How do you hold a surface that is greasy and acidic at once? On this target, nonpolar side chains (L62, M65, F72) share neighboring strands with two acids, E64 and E67. A short helical stretch beside them offers P48, S49, S52, A53 and R56, and loops around L45, N69 and G70 complete the site. A binder has to cover the grease without stranding the charges.

The target is a TusA family sulfurtransferase from an Anaerolineales bacterium, and the binder is an antibody Fv with a heavy and a light chain. Residues are numbered sequentially along each chain, not by an antibody scheme. Every structure and every effect described here is computed; no experiment has tested any of them.

Target sequence: MTNTPKPDQTIDLTGLRCPNLVIAIIAALRPMRHPQILQVIANDLTAPSNVSAWARQSGHALLEMYEENGRFIFYLQRAQHVSAASPSFNQQEAL

Starting design, the first reference: VH: EVQLQQSGPVLVKPGASVKISCKASGYFADIGQFHWVRQSNGKSLEWIGRIYLTSGRTSYKHNFKDKASLTVDKSSSTAYMELHSLTSEDSAVYYCARIQFAYWGQGTTLTVSS VL: QAVVTQESALTTSPGETVTLTCRSSTGAVTTSHYANWVQEKPDHLFTGLIAGTTERHPGVPARFSGSLIGDKAALTITGAQTEDEAIYFCALEYSSTRVFGGGTKLTVL

Co-folded model of the target and the binder:
């Protein structure tokens, strides 16, 4: 019937607003690898729009969004490859 | 923009069943959940239940567990509410709502008349 | 079964501050009830104003604010405007269900 994904990691970002919310999600996903799933808890009412748009742009899959206890609960699957995670531009400029 | 488009008004006899639809479009149309609420006598609101679009998981107000059945079609971002064993007391305007009641459908008028 | 109670009607004037309240039959309203406020304008136009007791939905005018006052949830309109004439519903969460109040008809004269 209902198959809520089992997350590999959970972060509670209640009280955090965009853009800091998305920045925290990026940081949490960096050590993860496909097909691992991050559960994100947030109460920023702009989060559904901003997280959905960012996931589409970044290539991470937004598998689910629940509303429970006045909060949003996102399930994000780490993409195999993400261009936003590349440090190549910084390497060229710094060195 | 976020939009919720509901099916048109319904007139039925007591004992019938009906199915009301709510189609989401715009941002986050492909995720999240649908709430169902009814407004009787043009005044009071009753929360009926909710369903998650992707998983189909439901929660119902106790008094609606045998009255309403919620389903979703993920590919069309459409939620459905089937209402069973209708009586005149079920005559109301039925609404879908999303994102902690931020966005509402236009309502579906149900009239149960003998 | 929980009952949520609101003032049936309130009258205010443009520029005035008005507060609508939302009481629970089960006791004091807390942040764990995750109060929502919804506006119904003429022709059955419903819009969410407040979620999670205090959080304004995007695009909602800053004159609308949510809070807890004493043992009730509250919606305050600071500097009411004529277009704020509407019916206002609160909803409280109990476990995984929601209960709406009876609604407050706000008249702005």
């Amino acid at each position: 019937m209902t198959n809520t994904p089992k997350p590999d990691q959970t972060i509670d970002l209640t009280g955090l607003r965009c853009p800091n919310l998305v920045i925290a999600i990026i940081a949490a996903l960096r050590p993860m690898r496909h097909p691992q799933i991050l559960q994100v808890i947030a109460n920023d009412l702009t989060a559904p729009s901003n997280v959905s748009a960012w996931a589409r742009q970044s290539g991470h899959a937004l598998l689910e969004m629940y509303e429970e206890n006045g909060r949003f609960i996102f399930y994000l699957q780490r993409a195999q490859h993400v261009s936003a995670a590349s440090p190549s531009f910084n390497q060229q400029e710094a060195l | 923009e976020v939009q919720l488009q509901q099916s048109g008004p319904v007139l039925v006899k007591p004992g019938a069943s009906v199915k009301i639809s709510c189609k989401a479009s715009g941002y986050f149309a492909d995720i999240g959940q649908f709430h169902w609420v009814r407004q009787s006598n043009g005044k009071s609101l009753e929360w009926i239940g909710r369903i998650y679009l992707t998983s189909g998981r439901t929660s119902y107000k106790h008094n609606f567990k045998d009255k309403a059945s919620l389903t979703v079609d993920k590919s069309s971002s459409t939620a459905y509410m089937e209402l069973h064993s209708l009586t005149s007391e079920d005559s109301a305007v039925y609404y879908c709502a999303r994102i902690q009641f931020a966005y509402w459908g236009q309502g579906t008028t149900l009239t149960v008349s003998s | 079964q929980a009952v949520v109670t609101q003032e049936s009607a309130l009258t205010t004037s443009p520029g005035e501050t008005v507060t609508l309240t939302c009481r629970s039959s089960t006791g004091a309203v807390t942040t764990s009830h995750y109060a929502n406020w919804v506006q119904e304008k003429p022709d059955h136009l419903f819009t969410g104003l407040i979620a999670g007791t205090t959080e304004r939905h995007p695009g909602v005018p800053a004159r609308f604010s949510g809070s807890l006052i004493g043992d009730k949830a509250a919606l305050t309109i600071t500097g009411a405007q004529t277009e704020d004439e509407a019916i206002y519903f609160c909803a409280l969460e109990y476990s995984s269900t929601r209960v709406f109040g009876g609604g407050t008809k706000l008249t702005v004269l």

In this reference, the heavy chain covers the strands and the helical stretch, while the light chain leans on the loops. Each variant below is compared with the reference of its moment.

## Heavy G32V and R57W

What happens when two heavy-chain positions gain bulk together? G32, in CDR-H1, lightly contacts the target's M65; R57, in CDR-H2, lies against T2. The mutations are G32V and R57W.

The pair is predicted to destabilize the complex strongly, so the reference stands. Neither new side chain settles into a reliable modelled position. Added size at one or both sites may be hard to accommodate, but the variant cannot say which.

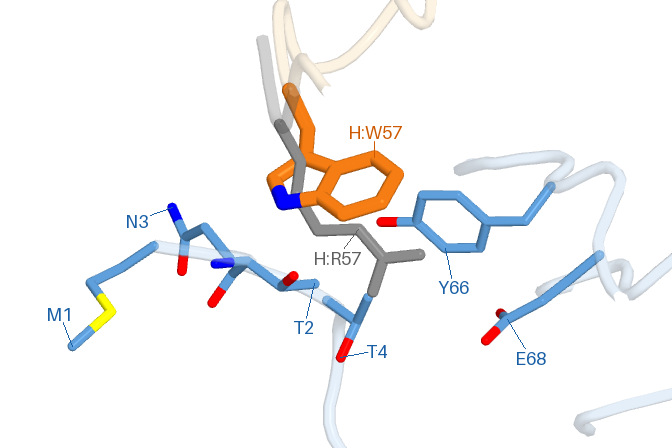
Heavy R57W near target residues T2, N3 and Y66, with the old side chain gray, the new one orange and the target blue. These views use one predicted model apiece and draw its polar contacts as dashes; only those that persist from model to model count as bonds in the text.

## Heavy I31R and light E93L

Can a charge replace grease, while grease replaces a charge? Heavy I31, in CDR-H1, packs against L62 and M65 of the target. Light E93, in CDR-L3, makes slight contact with N69 and G70. The mutations are heavy I31R and light E93L.

The predicted effect is strongly negative, and the reference is kept. Again the model finds no dependable placement for either residue. Arginine's charge probably suits the nonpolar L62 and M65 poorly, though the light-chain mutation may share the blame.

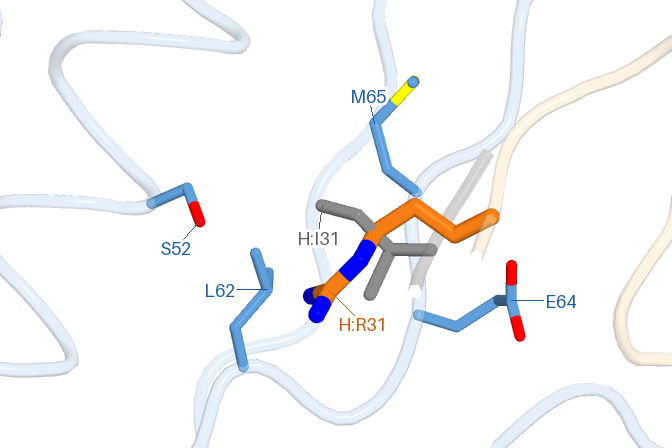
Heavy I31R beside target residues L62, E64 and M65.

## Heavy Q33D and T54V

Would you place an acid next to an acid? Heavy Q33, in CDR-H1, hydrogen-bonds to the target's E67, and heavy T54, in CDR-H2, hydrogen-bonds to E64. The mutations are Q33D and T54V.

Together they are predicted to stabilize the complex, and both enter the reference. D33 still packs on E67 despite the like charge, and V54 keeps its packing on E64 without the hydrogen bond. Elsewhere, light R98 gains a salt bridge with E67, which may help offset the added negative charge. The two contributions remain unseparated.

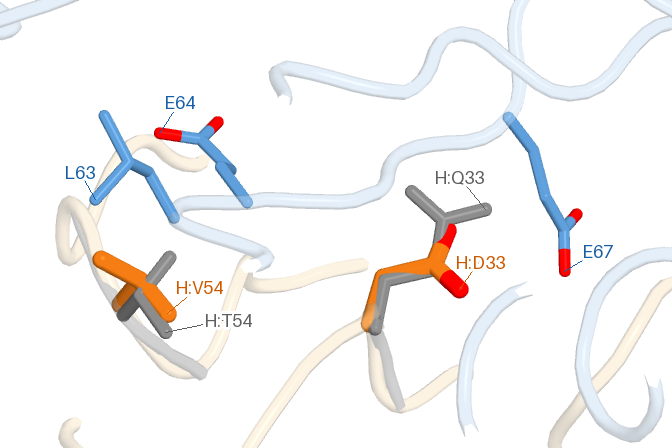
Heavy Q33D and T54V near target residues E64 and E67.

## Light Y34L

Does the light chain need an aromatic ring here? Y34, in CDR-L1, packs on the target's N69 and G70, and its side chain hydrogen-bonds to the backbone of N69. The mutation is Y34L.

Almost nothing changes in the predicted stability, so the tyrosine stays in the reference. L34 still covers N69 and G70, although the hydrogen bond disappears, as does the salt bridge between light R98 and E67. The retained packing may be what matters most at this spot.

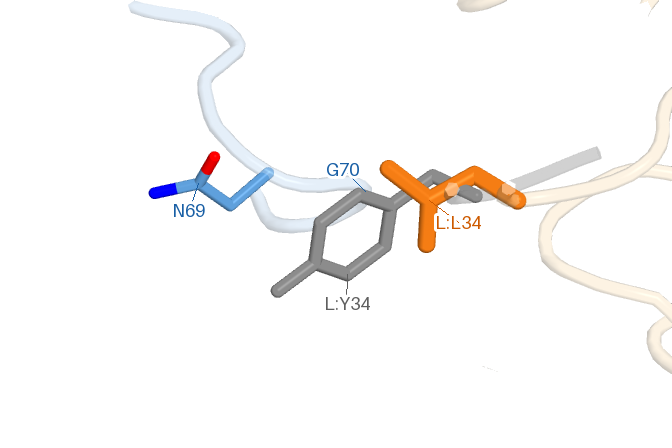
Light Y34L against target residues N69 and G70.

## Heavy Q100M

What if a polar side chain beside F72 becomes a greasy one? Heavy Q100, in CDR-H3, packs on the target's E67, G70 and F72. Its side chain hydrogen-bonds to the backbone of G70, while its own backbone bonds to E67. The mutation is Q100M.

This single change is predicted to stabilize the complex, and M100 joins the reference. The backbone bond to E67 survives, the side-chain bond to G70 goes, and packing now extends to R71. Methionine's nonpolar character likely suits F72 better than glutamine's amide does.

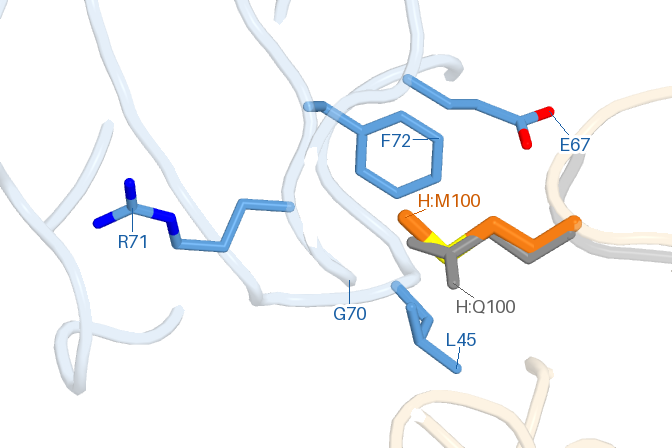
Heavy Q100M near target residues E67, G70, R71 and F72.

## Heavy Y27V

How much is a large ring worth at the edge of the interface? Heavy Y27, at the start of CDR-H1, only grazes the target's S49 and R56. The mutation is Y27V.

The predicted effect is close to neutral, and the reference does not move. V27 grazes S49 and S52 instead. One slight contact replaces another, which fits the lack of change.

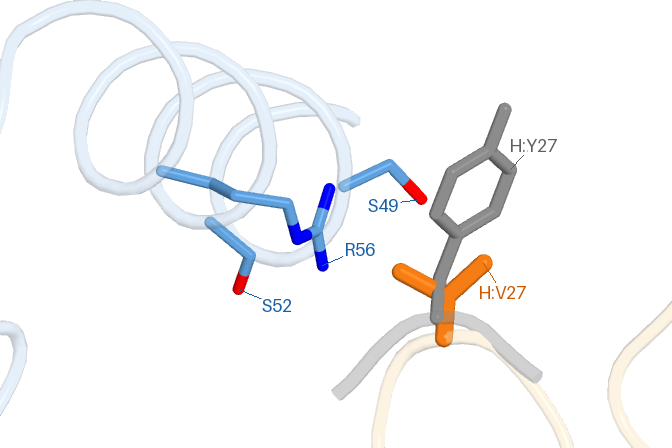
Heavy Y27V near target residues S49, S52 and R56.

## Heavy Y27L, R50K and I99V with light R56Y

Can four mutations at once add up to something? Heavy Y27 grazes S49 and R56. Heavy R50, in CDR-H2, hydrogen-bonds through its side chain to the backbone of E67. Heavy I99, in CDR-H3, packs on P48 and F72, and its backbone bonds to E67. Light R56, in CDR-L2, hardly meets L45. They become L27, K50, V99 and Y56.

No meaningful shift in stability is predicted, and none of the four is carried forward. L27 packs on S49 and S52, K50 keeps its bond, and V99 holds F72 but loses P48. Heavy D33 gains contact with Y66, while heavy Y52 loses a bond to the backbone of E67. Gains and losses may cancel, and individual effects stay hidden.

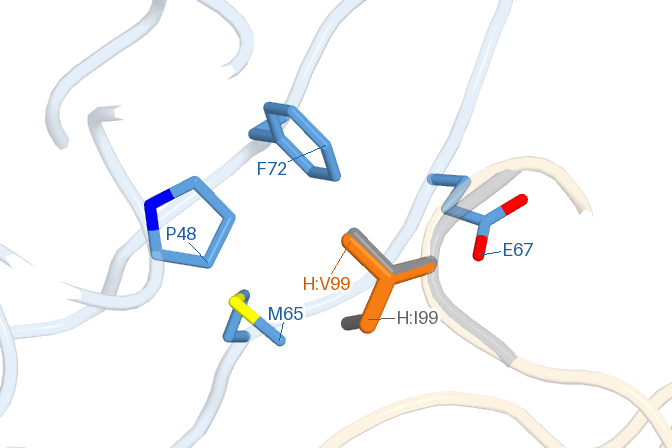
Heavy I99V near target residues P48, E67 and F72.

## Light R98K

Does it matter which positive charge faces E67? Light R98, in CDR-L3, comes only lightly near that target acid. The mutation is R98K, a shorter side chain with the same charge.

The complex is predicted to be about as stable as before, and R98 remains. K98 has no lasting contact with the target, while heavy Y27 now packs on R56. Since the arginine's contact was already weak, losing it plausibly costs little.

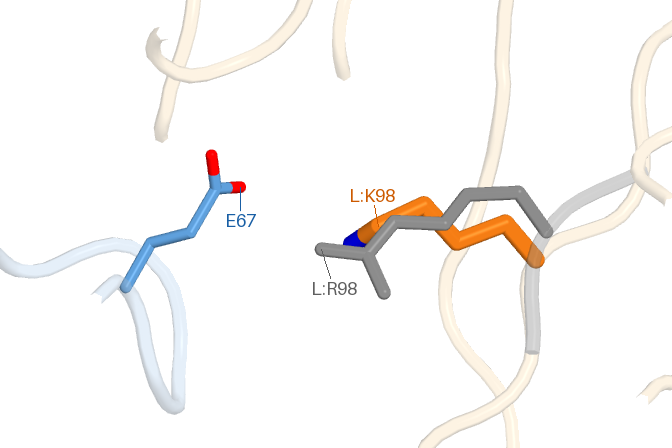
Light R98K near target residue E67.

## Heavy Y27G, F28W and I31M with light R98L

What if CDR-H1 is rebuilt around larger nonpolar groups? Heavy Y27 grazes S49 and R56, F28 packs on P48 and S49, and I31 packs on L62 and M65. Light R98 lies near E67. The mutations are heavy Y27G, F28W and I31M, with light R98L.

The group is predicted to destabilize the complex, and the reference is unchanged. W28 reaches P48 and M65, and M31 adds E64, but G27 and L98 hold nothing steadily. Heavy R50 and I99 both lose hydrogen bonds to E67, which may outweigh the new packing. No single mutation can be blamed.

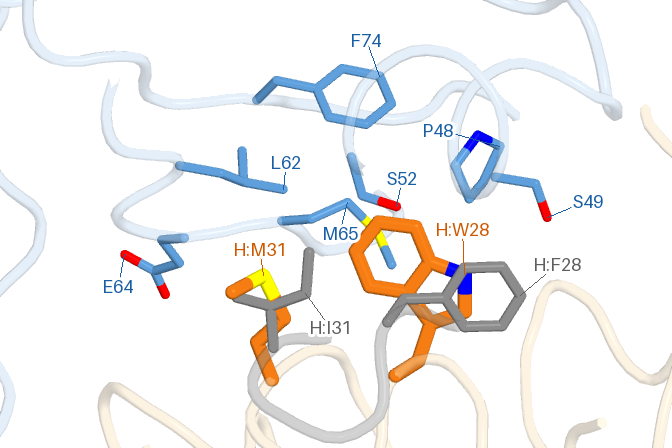
Heavy F28W and I31M near target residues P48, L62, E64 and M65.

## Heavy F28Y

Can one hydroxyl group matter? Heavy F28, in CDR-H1, packs on the target's P48 and S49. The mutation is F28Y, which keeps the ring and adds that hydroxyl.

The predicted effect is negative, and phenylalanine keeps its place. Y28 packs on the same two residues, so the listed contacts do not explain the loss.

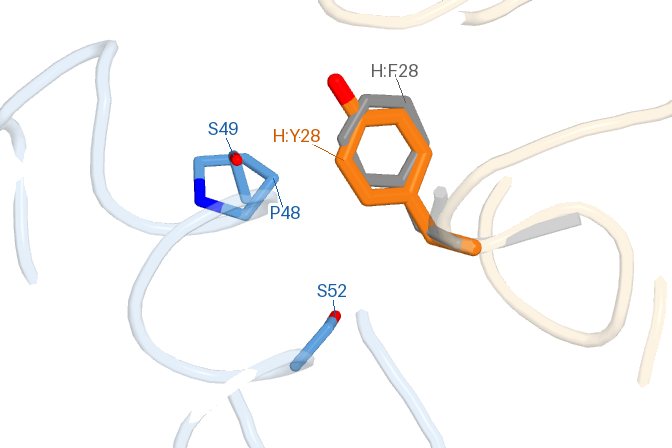
Heavy F28Y beside target residues P48, S49 and S52.

## Heavy Y27V and F28D with light E55K and E93Q

Can both chains change their polar character together? Heavy Y27 grazes S49 and R56, and F28 packs on P48 and S49. Light E55, in CDR-L2, forms a salt bridge with the target's R17 and packs on L45; light E93 has no steady contact. The mutations are heavy Y27V and F28D, with light E55K and E93Q.

The combination is predicted to stabilize the complex, and all four enter the reference. V27 now packs on S49, S52 and A53, with a backbone bond to R56, and D28 stays on P48. K55 gives up R17 but covers N43 and L45; Q93 hydrogen-bonds to N69. Heavy D30 also gains a salt bridge with R56. These new polar links may help, but the credit is shared.

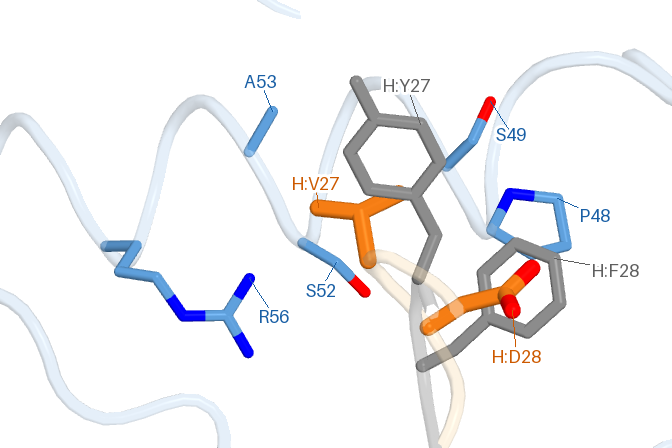
Heavy Y27V and F28D near target residues P48, S49, S52, A53 and R56.

## Heavy S55N and light Y34H

Do more polar side chains serve the two edges? Heavy S55, in CDR-H2, lightly meets T2, E64 and Y66. Light Y34 packs on N69 and G70. The mutations are heavy S55N and light Y34H.

The pair is predicted to destabilize the complex, so neither is kept. Yet N55 packs on N3, and H34 holds its packing while its side chain bonds to the backbone of N69. The contacts look no poorer and leave the result unexplained.

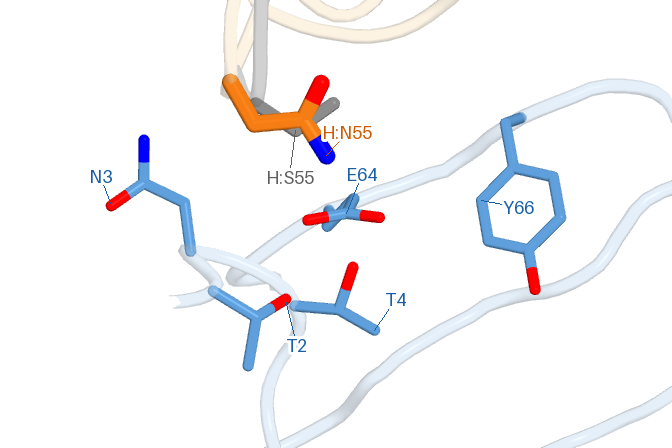
Heavy S55N near target residues T2, N3, E64 and Y66.

## Heavy I99L and light Q93E

Is leucine a fair stand-in for isoleucine? Heavy I99 packs on P48 and F72, with a backbone bond to E67. Light Q93 hydrogen-bonds to N69. The mutations are heavy I99L and light Q93E.

A strongly negative effect is predicted, and the reference holds. L99 keeps P48 and the backbone bond but loses F72; E93 only brushes N69 and G70. Heavy V27 also loses its packing on S52 and A53. Lost nonpolar contact with F72 may contribute, but the pair cannot be divided.

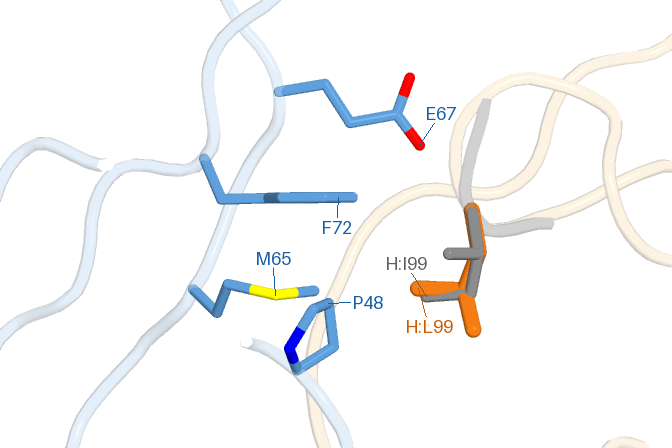
Heavy I99L near target residues P48, E67 and F72.

## Heavy Y52A

What if a large side chain is simply cut away? Heavy Y52, in CDR-H2, packs on the target's Y66, and its side chain hydrogen-bonds to the backbone of E67. The mutation is Y52A.

Despite those contacts, this variant is predicted to stabilize the complex, and A52 enters the reference. It barely meets Y66, while heavy D33 now packs there. The smaller residue may leave room for that exchange.

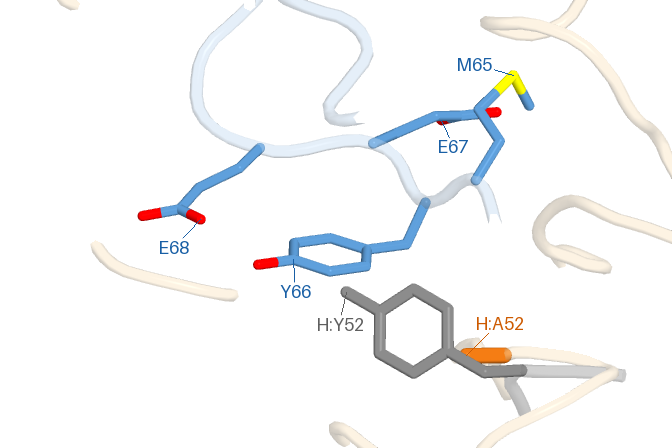
Heavy Y52A near target residues Y66 and E67.

## Heavy H35K and light Y34T

Is a full positive charge better company for E67? Heavy H35, in CDR-H1, already hydrogen-bonds to it. Light Y34 packs on N69 and G70. The mutations are heavy H35K and light Y34T.

The predicted effect is negative, and both old residues remain. K35 does form a salt bridge with E67, and T34 still touches N69 and G70, but light Q93 loses its bond to N69. That loss may contribute; the new salt bridge evidently does not make up the difference.

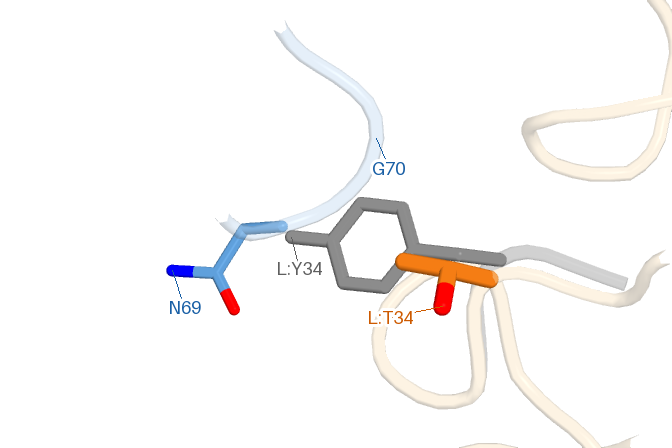
Light Y34T near target residues N69 and G70.

## Heavy G32M and S55A

Can the glycine position take a flexible side chain? Heavy G32 shares a backbone-to-backbone hydrogen bond with the target's M65, and heavy S55 lightly touches E64. The mutations are G32M and S55A.

The pair is predicted to destabilize the complex strongly, and the reference stays put. M32 packs on M65 but the backbone bond is gone, and V27 loses S49, S52 and A53. A55 makes only slight contacts. Bulk at position 32 is a plausible cause, though S55A is not excluded.

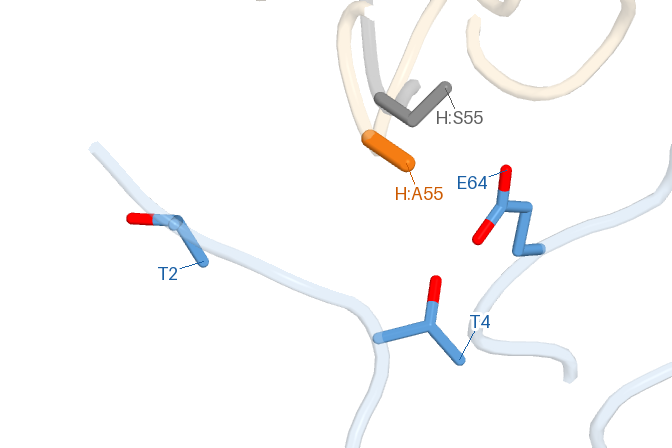
Heavy S55A near target residues T2 and E64.

## Heavy D28E

Does an acid at position 28 care about its length? Heavy D28 packs on the target's P48. The mutation is D28E, one carbon longer with the same charge.

Predicted stability hardly changes, and D28 is retained. E28 packs on P48 and also S49. With charge preserved and contacts so similar, a near-neutral result is reasonable.

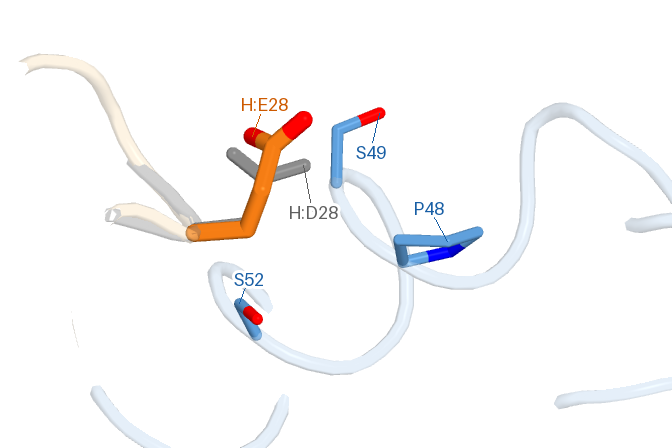
Heavy D28E near target residues P48 and S49.

## What this target wants from a binder

The last reference is the overall best, and it is predicted to be far more stable than the starting complex. It carries heavy Y27V, F28D, Q33D, Y52A, T54V and Q100M, with light E55K and E93Q.

Final design: VH: EVQLQQSGPVLVKPGASVKISCKASGVDADIGDFHWVRQSNGKSLEWIGRIALVSGRTSYKHNFKDKASLTVDKSSSTAYMELHSLTSEDSAVYYCARIMFAYWGQGTTLTVSS VL: QAVVTQESALTTSPGETVTLTCRSSTGAVTTSHYANWVQEKPDHLFTGLIAGTTKRHPGVPARFSGSLIGDKAALTITGAQTEDEAIYFCALQYSSTRVFGGGTKLTVL

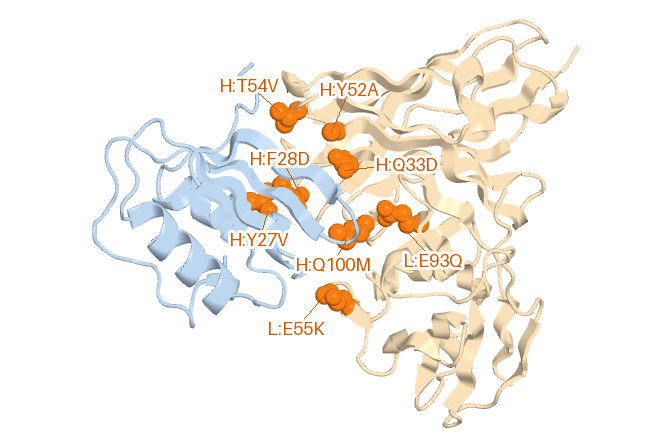
The whole final complex, with the target pale blue, the binder pale orange and the side chains that differ from the start shown as orange spheres.

The predictions favor a nonpolar heavy-chain core. I31 covers L62, E64 and M65; I99 reaches P48 and F72; M100 covers the strand end around F72. Only methionine at 100 is tested alone. Arginine at 31 and leucine at 99 appear in strongly unfavorable pairs, so avoiding them is sensible but not proven.

Small residues matter too. Alanine at heavy 52 is favored on its own evidence. Glycine at 32 is best kept, since both bulkier replacements sit in strongly unfavorable pairs. S55 also looks worth keeping, with the same doubt.

Around the acids, H35 bonds to E67, and D33 is tolerated within a favorable pair, so like charge nearby is not automatically harmful. At heavy 28, aspartate and glutamate are about equal, while tyrosine is unfavorable against phenylalanine in an earlier reference.

On the light chain, position 34 accepts tyrosine or leucine about equally, while histidine and threonine appear only in unfavorable pairs. K55 over N43 and L45, and Q93 bonded to N69, belong to a favorable group without individual proof. The broad advice is to match grease with grease, keep tight positions small, and never count a new contact as a gain by itself.